# Fitting a nanobody around a proline on a DsrE family protein

A proline sits in a loop just ahead of a helix on our target, a bacterial DsrE family protein. The starting nanobody surrounds it with side chains from its framework and its binding loops, CDR1, CDR2 and CDR3.

Target sequence: MKKVAIFVHAGENELGRAVHGLLYAQEIHEAGGEVKLIFDGQGTLWIPRFEDPSHPMNPLYKKVKDLGVIEACEYCAGAFGAKEDIQKASIASVNEYEGHASIAKLISEDYQIITL

Starting nanobody: ELQLVESGGGLVQAGGSLTVSCAASGRTSDIFVMGWSRQAPGKERELVAGILNSGYTFYADTVKGRFTISRDNAKNTLYLQMNSLKPEDTAMYYCAAVYDYPNEPEEIYWGQGTQVTVSG

Structure prediction before any mutation:
Amino acid sequence: MKKVAIFVHAGENELGRAVHGLLYAQEIHEAGGEVKLIFDGQGTLWIPRFEDPSHPMNPLYKKVKDLGVIEACEYCAGAFGAKEDIQKASIASVNEYEGHASIAKLISEDYQIITL
Amino acid sequence: ELQLVESGGGLVQAGGSLTVSCAASGRTSDIFVMGWSRQAPGKERELVAGILNSGYTFYADTVKGRFTISRDNAKNTLYLQMNSLKPEDTAMYYCAAVYDYPNEPEEIYWGQGTQVTVSG
């Protein structure tokens, strides 16, 4: 049984990297793995973009969101102005280490780490 | 600049089939995803089908199993085959595209739409 944490740091000019976060999370979940998909840094801006029902990636985003695996860095969401949008979308914010997701905690819990 | 032109809309009986097309011209390289969205009167525009540059397709639950998206790269043309049409499929259908590595913030490019009306 695999545990995987996927961090999406992809900036606004890197749609393909952000979408691969969605694809990886879906594939790992379908294979029976435990997955977290964490939007971090500039990547927090992808949540309001994918929440737009008219965004071409919205149907895939919603499928992954419905798995309950999406999280966002609280500090970074605030820094990039996505905090209200992430709360409106009911996406869990994490602040386990200095306002960020805790890499050490994930490693101690046997998560493999993928960064995008 | 990218231009998207839809065609093939029309009036069709419930239970019938229709194919709509979207011709892309201009800057067609580097498009990461193309899709079909629709907007019925008084409703928000919704994406019903999409296709990645890799060929991976995905659908909204409301049309899954009835609609098929496909693309002819040689003609730069996107298709939506709509089967088992229902009155609630009546809408203006829009082609959409998004680039992978835009020079500016991500922008969704839209066509002007083609009307599909399902009577029944």
């Amino acid at each position: 049984m695999k545990k995987v944490a996927i961090f999406v740091h992809a900036g606004e000019n890197e749609l393909g990297r952000a979408v691969h976060g969605l694809l990886y999370a879906q594939e790992i979940h379908e294979a029976g793995g435990e997955v977290k998909l964490i939007f971090d840094g500039q990547g927090t801006l992808w949540i309001p973009r994918f929440e737009d029902p008219s965004h071409p990636m919205n149907p895939l985003y919603k499928k992954v969101k419905d798995l309950g695996v999406i999280e966002a860095c609280e500090y970074c969401a605030g820094a990039f102005g996505a905090k209200e949008d992430i709360q409106k979308a009911s996406i869990a914010s994490v602040n386990e280490y200095e306002g960020h997701a805790s890499i050490a905690k994930l490693i101690s819990e046997d998560y493999q780490i993928i960064t995008l | 600049e990218l231009q998207l032109v839809e065609s093939g809309g029309g009036l069709v009986q419930a239970g019938g089939s229709l194919t709509v097309s979207c011709a892309a011209s201009g800057r067609t390289s580097d498009i990461f995803v193309m899709g079909w969205s629709r907007q019925a009167p008084g409703k928000e525009r919704e994406l019903v089908a999409g296709i990645l540059n890799s060929g991976y397709t995905f659908y909204a639950d409301t049309v899954k199993g009835r609609f098929t998206i496909s693309r002819d790269n040689a003609k730069n043309t996107l298709y939506l085959q709509m089967n088992s049409l229902k009155p609630e499929d009546t809408a203006m259908y829009y082609c959409a595209a998004v680039y992978d590595y835009p020079n500016e913030p991500e922008e969704i490019y839209w066509g002007q739409g083609t009307q599909v009306t399902v009577s029944g």

That proline is the target's Pro56, with residues numbered sequentially along each chain rather than by an antibody scheme. Each variant makes one substitution in the parent, the best nanobody so far. All structures and binding outcomes here are in silico predictions, not measurements.

## 1. Aspartate 100 to tyrosine

In CDR3, Asp100 hydrogen-bonds to the backbone of the target's Gly16. With tyrosine, computed binding is about the same, and the parent stays. The new ring cannot be placed reliably, so contacts offer no explanation.

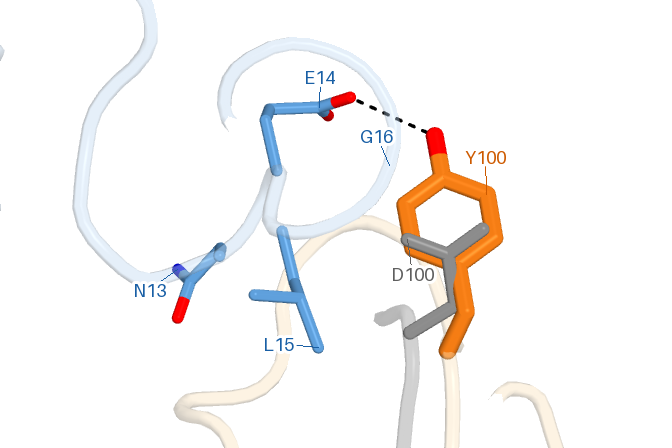
Aspartate 100 (gray) to tyrosine (orange), with target residues Asn13, Glu14, Leu15 and Gly16 in blue. The close-ups each come from a single predicted structure, whose polar contacts are dashed; some don't hold up in repeat predictions, and the text doesn't count them.

## 2. Phenylalanine 58 to tyrosine

Phe58 in CDR2 lies against the target's Pro56, Met57, Pro59 and Leu60. The tyrosine variant outperforms it in silico by a wide margin and becomes the parent.

The ring keeps those neighbors and adds a hydrogen bond to the Pro56 backbone, while the binder's Asp100 gains contact with target Leu15. The hydroxyl probably anchors a ring that already fits.

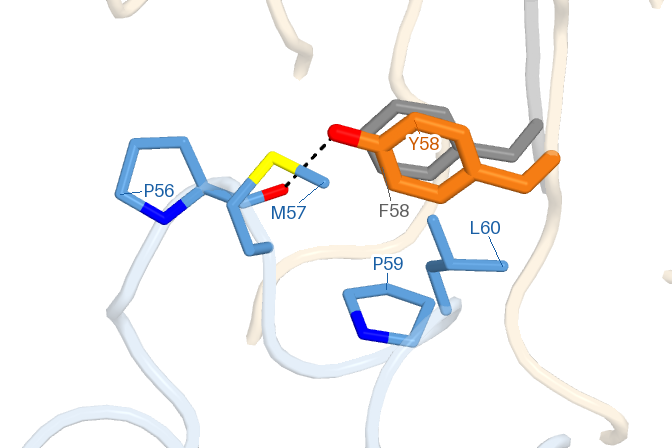
Phenylalanine 58 to tyrosine, beside target Pro56, Met57, Pro59 and Leu60.

## 3. Valine 98 to alanine

Val98 in CDR3 touches the target's Leu15 and Pro56. The predicted effect of alanine is positive, and it is carried forward. Ala98 only grazes Leu15, so added contact cannot explain the gain. Perhaps the branched valine crowds the interface.

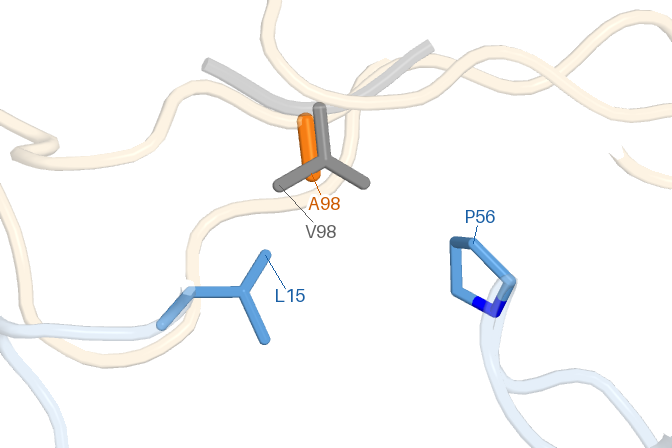
Valine 98 to alanine, near target Leu15 and Pro56.

## 4. Tyrosine 58 to phenylalanine

The parent's Tyr58 covers the target's Pro56, Met57, Pro59 and Leu60 and bonds to the Pro56 backbone. Computed binding goes down with phenylalanine. The packing survives without the hydrogen bond, which supports the hydroxyl as the source of tyrosine's advantage.

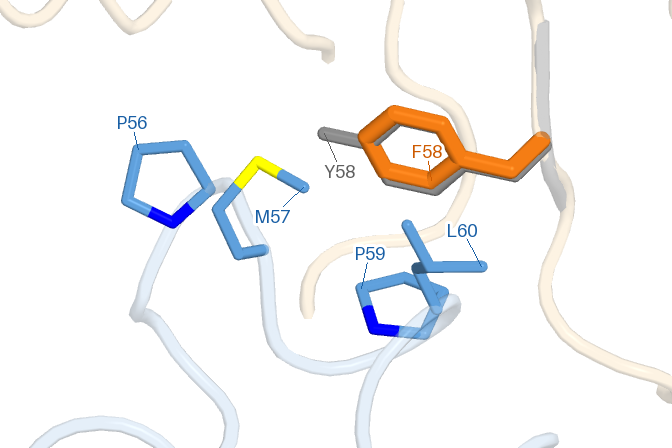
Tyrosine 58 to phenylalanine, with target Pro56, Met57, Pro59 and Leu60.

## 5. Glutamate 106 to tyrosine

Glu106 in CDR3 rests against the target's Trp46, Arg49 and His55, hydrogen-bonds to His55, and pairs backbone to backbone with Glu12. Tyrosine is computed to be unfavorable.

It retains the Trp46 and His55 interactions but loses Arg49 and the Glu12 bond. Losing a backbone bond suggests that the bulky ring shifts the loop itself.

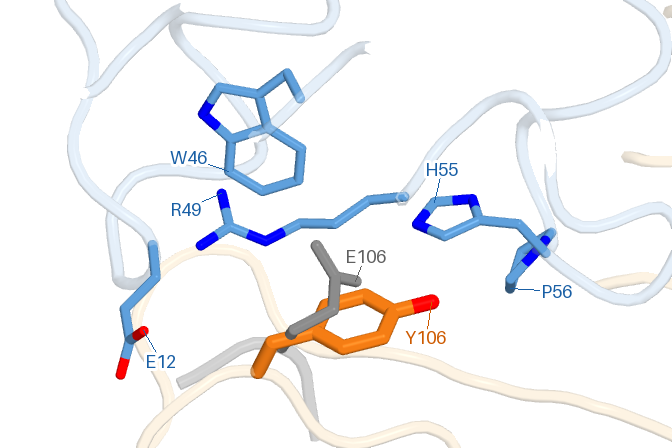
Glutamate 106 to tyrosine, among target Glu12, Trp46, Arg49 and His55.

## 6. Phenylalanine 32 to isoleucine

Phe32 in CDR1 sits on a target helix at Leu15, Gly16 and Val19. The isoleucine variant is a poorer predicted binder.

Ile32 reaches the same residues, but the binder's Glu106 loses its contact with target Trp46 and its hydrogen bond to His55. A flat ring may suit the surface over a glycine better, helping to seat the whole nanobody.

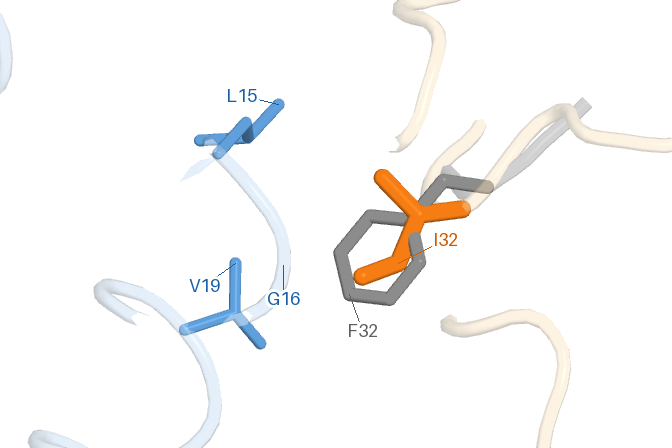
Phenylalanine 32 to isoleucine, against target Leu15, Gly16 and Val19.

## 7. Tyrosine 56 to asparagine

The binder's Tyr56, in CDR2, contacts the target's Leu23 and Leu60 and hydrogen-bonds to Gln26. With asparagine, computed binding goes down sharply. Only a faint touch on Leu23 remains, probably because the side chain is too short and polar to cover the leucines.

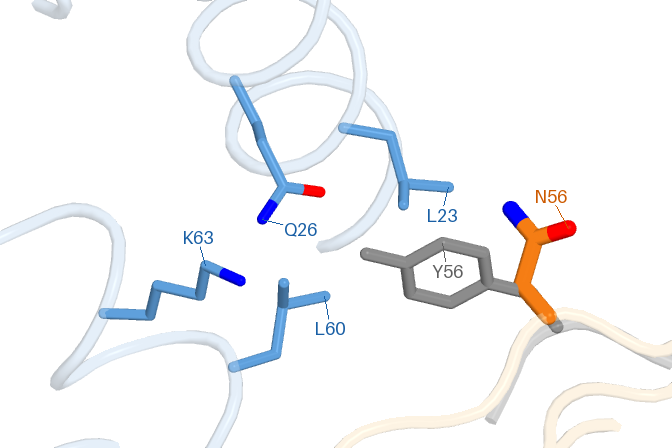
Tyrosine 56 to asparagine, near target Leu23, Gln26 and Leu60.

## 8. Tyrosine 58 to lysine

The binder's Tyr58 spans the target patch from Pro56 to Leu60. Lysine underperforms badly in silico. Its modelled position is too uncertain to interpret, though a flexible, charged chain is plausibly a poor match for this nonpolar surface.

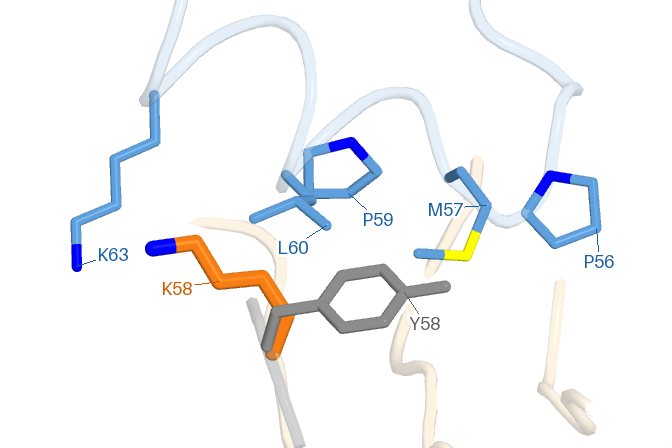
Tyrosine 58 to lysine, with target Pro56, Met57, Pro59, Leu60 and Lys63.

## 9. Isoleucine 108 to tyrosine

Ile108 in CDR3 leans on the target's His55 and Pro56. The predicted effect of tyrosine is negative. It keeps both contacts and adds a hydrogen bond to His55, but the binder's Glu106 loses touch with target Trp46. Making room for the ring may cost more than the new bond returns.

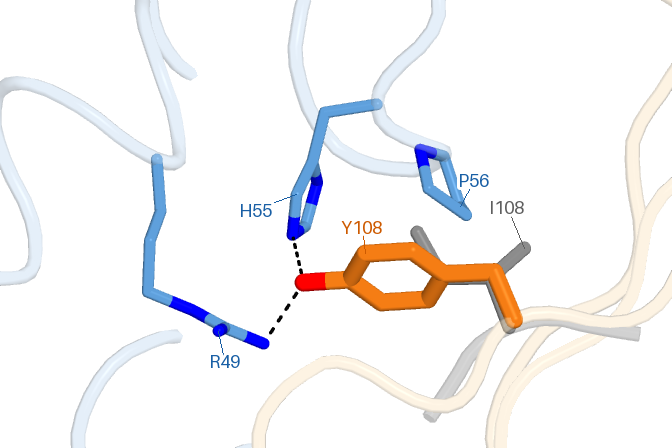
Isoleucine 108 to tyrosine, beside target Arg49, His55 and Pro56.

## 10. Tyrosine 101 to aspartate

Tyr101 in CDR3 lies against the target's Glu14. Aspartate is computed to be favorable, making this variant the new parent.

Asp101 itself merely brushes target Asn13. However, the backbone of the binder's Pro102 now hydrogen-bonds to Asn13, while Glu106 gives up its contact with target Arg49. The benefit may come from letting the loop settle differently.

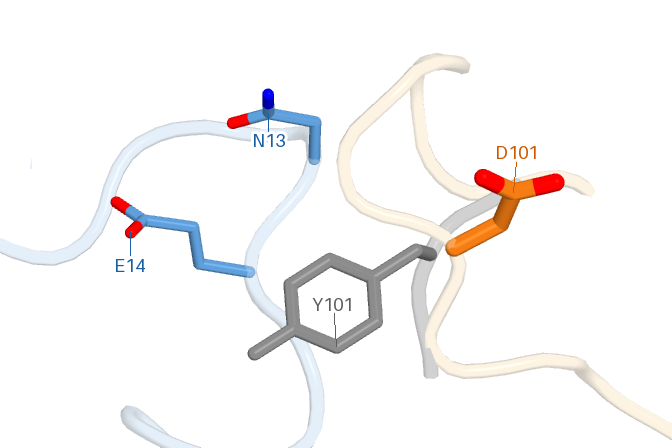
Tyrosine 101 to aspartate, near target Asn13 and Glu14.

## 11. Tyrosine 58 to leucine

The binder's Tyr58 both packs against and hydrogen-bonds to target Pro56, also meeting Met57, Pro59 and Leu60. Leucine gives a poorer predicted binder. It holds only Met57 and Pro59, and the binder's Tyr56 loses target Leu60. Hydrophobicity alone apparently cannot replace tyrosine's reach and hydroxyl.

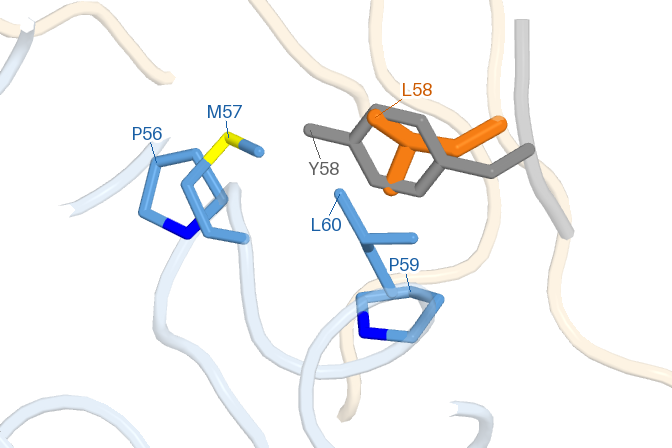
Tyrosine 58 to leucine, against target Pro56, Met57, Pro59 and Leu60.

## 12. Glutamate 104 to tyrosine

Glu104 in CDR3 only skims the target's Glu12 and Asn13. The predicted effect of tyrosine is neutral, so glutamate stays. The ring makes just a glancing contact with Asn13, suggesting that this position contributes little to the interface.

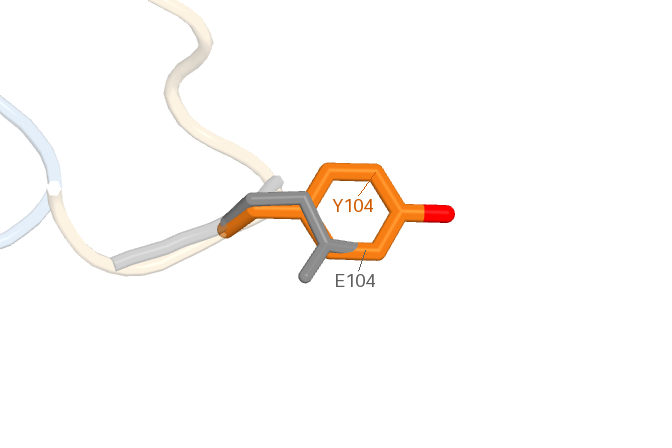
Glutamate 104 to tyrosine, with no target residue close enough to draw.

## 13. Tyrosine 58 to aspartate

In the parent, Tyr58 lays its ring across target Pro56, Met57, Pro59 and Leu60. Aspartate is computed to be strongly unfavorable.

It forms a salt bridge with target Lys63, but keeps only Pro59 of the original partners. An ion pair at the edge of the patch seems poor compensation for the lost packing and backbone bond.

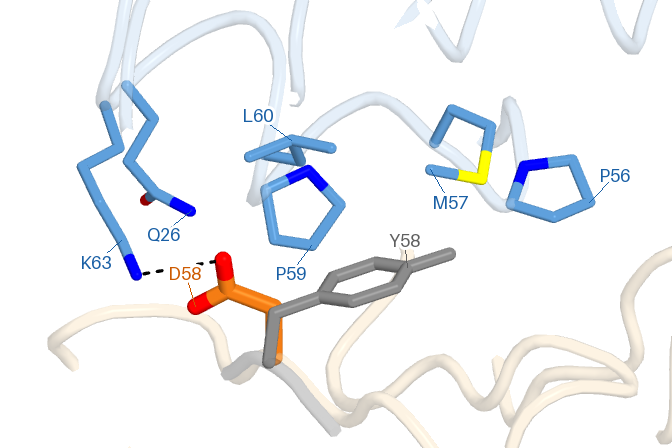
Tyrosine 58 to aspartate, with target Pro56, Pro59, Leu60 and Lys63.

## 14. Isoleucine 108 to valine

The binder's Ile108 contacts the target's His55 and Pro56. Computed binding holds about level with valine, and the parent is retained. Val108 keeps Pro56 and lets go of His55, so isoleucine's extra carbon appears dispensable.

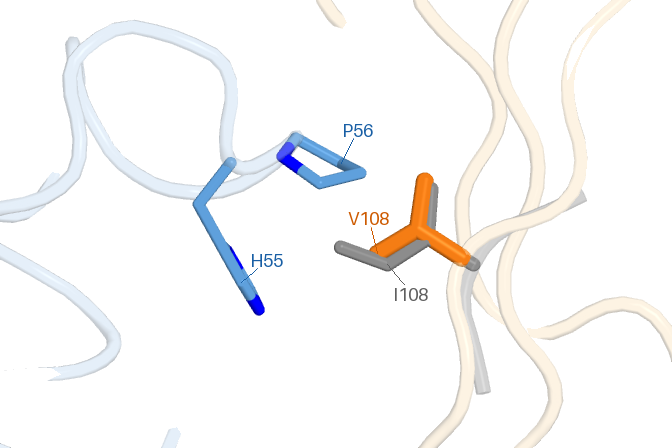
Isoleucine 108 to valine, beside target His55 and Pro56.

## 15. Tyrosine 56 to phenylalanine

The binder's Tyr56 meets target Leu23 and Leu60 and hydrogen-bonds to Gln26. Phenylalanine performs about equally in silico and is not carried forward.

It keeps the leucine contacts without the hydrogen bond. Set beside the asparagine result, this suggests that the ring is what matters here, whereas position 58 also benefits from the hydroxyl.

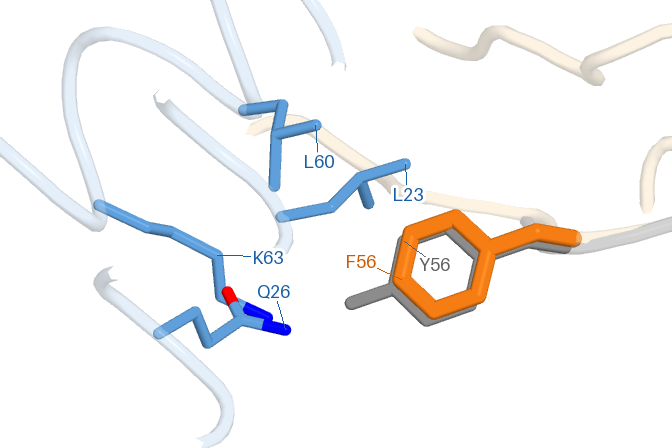
Tyrosine 56 to phenylalanine, near target Leu23, Gln26 and Leu60.

## 16. Tyrosine 58 to tryptophan

The binder's Tyr58 combines a bond to the target's Pro56 backbone with packing on the surrounding patch. The tryptophan variant is a far poorer predicted binder.

Trp58 has the same partners and also bonds to that backbone, though the binder's Val33 loses target Met57. The contacts hardly explain so large a drop, but the bigger ring may wedge the surfaces apart.

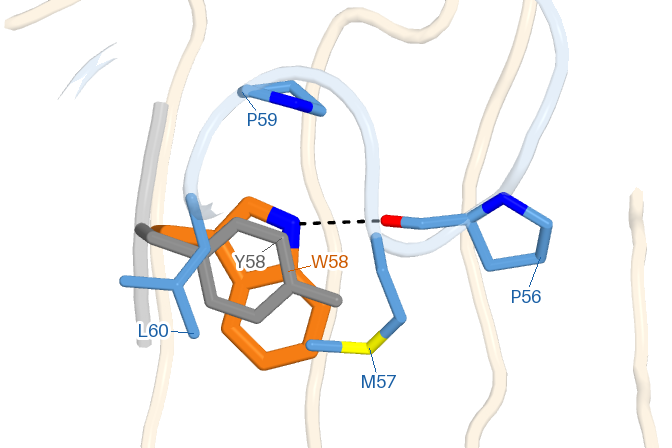
Tyrosine 58 to tryptophan, against target Pro56, Met57, Pro59 and Leu60.

## 17. Tyrosine 58 to threonine

From CDR2, Tyr58 reaches the target's Pro56 backbone and touches Met57, Pro59 and Leu60. Threonine underperforms in silico. It contacts Pro59 and hydrogen-bonds to the Leu60 backbone instead, with some contacts shifting elsewhere. The small side chain probably leaves too much of the patch uncovered.

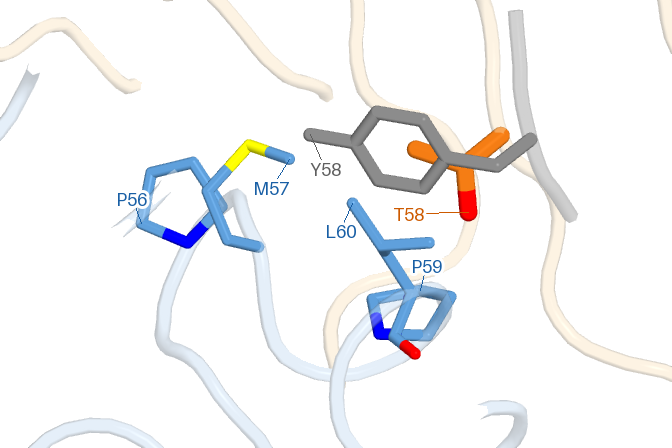
Tyrosine 58 to threonine, with target Pro56, Met57, Pro59 and Leu60.

## 18. Phenylalanine 32 to asparagine

The binder's Phe32 covers target Leu15, Gly16 and Val19. For asparagine, the predicted effect is strongly negative. No dependable placement emerges, but a small polar group would be expected to cover this nonpolar surface even less well than isoleucine does.

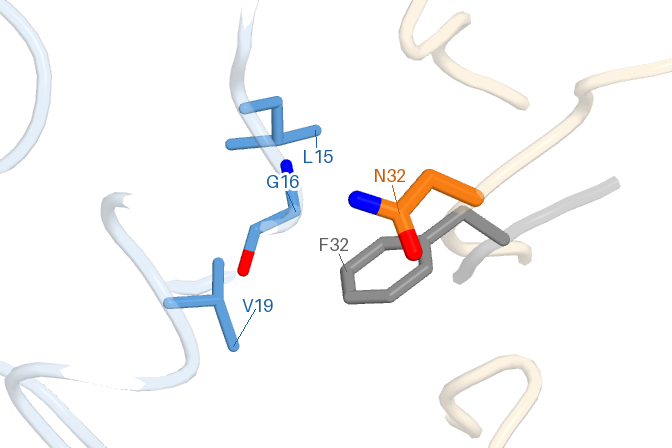
Phenylalanine 32 to asparagine, near target Leu15, Gly16 and Val19.

## What this target wants from a binder

The best design is variant 10, which combines phenylalanine 58 to tyrosine, valine 98 to alanine and tyrosine 101 to aspartate. It is a far better predicted binder than the start, and its interface is modelled with confidence.

Final nanobody: ELQLVESGGGLVQAGGSLTVSCAASGRTSDIFVMGWSRQAPGKERELVAGILNSGYTYYADTVKGRFTISRDNAKNTLYLQMNSLKPEDTAMYYCAAAYDDPNEPEEIYWGQGTQVTVSG

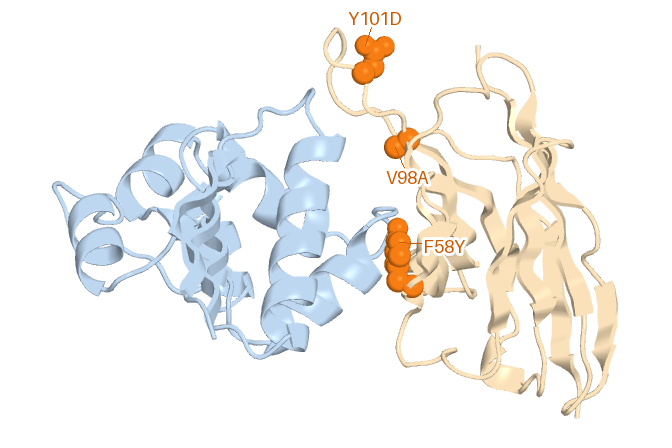
The final complex, with the target in pale blue, the nanobody in pale orange and the side chains that differ from the start as orange spheres.

The predictions favor aromatic rings on the target's nonpolar patches. Binder position 58 does best with tyrosine, which covers the surface around target Pro56 and bonds to its backbone. Position 32 prefers phenylalanine over target Leu15, Gly16 and Val19, while position 56 accepts tyrosine or phenylalanine against target Leu23 and Leu60.

In CDR3, the predictions favor less bulk: alanine at 98, aspartate at 101, glutamate at 106 beside target His55, and isoleucine or valine at 108. They argue against tyrosine at 106 or 108, and most strongly against asparagine at 32 or 56 and a charged residue or tryptophan at 58.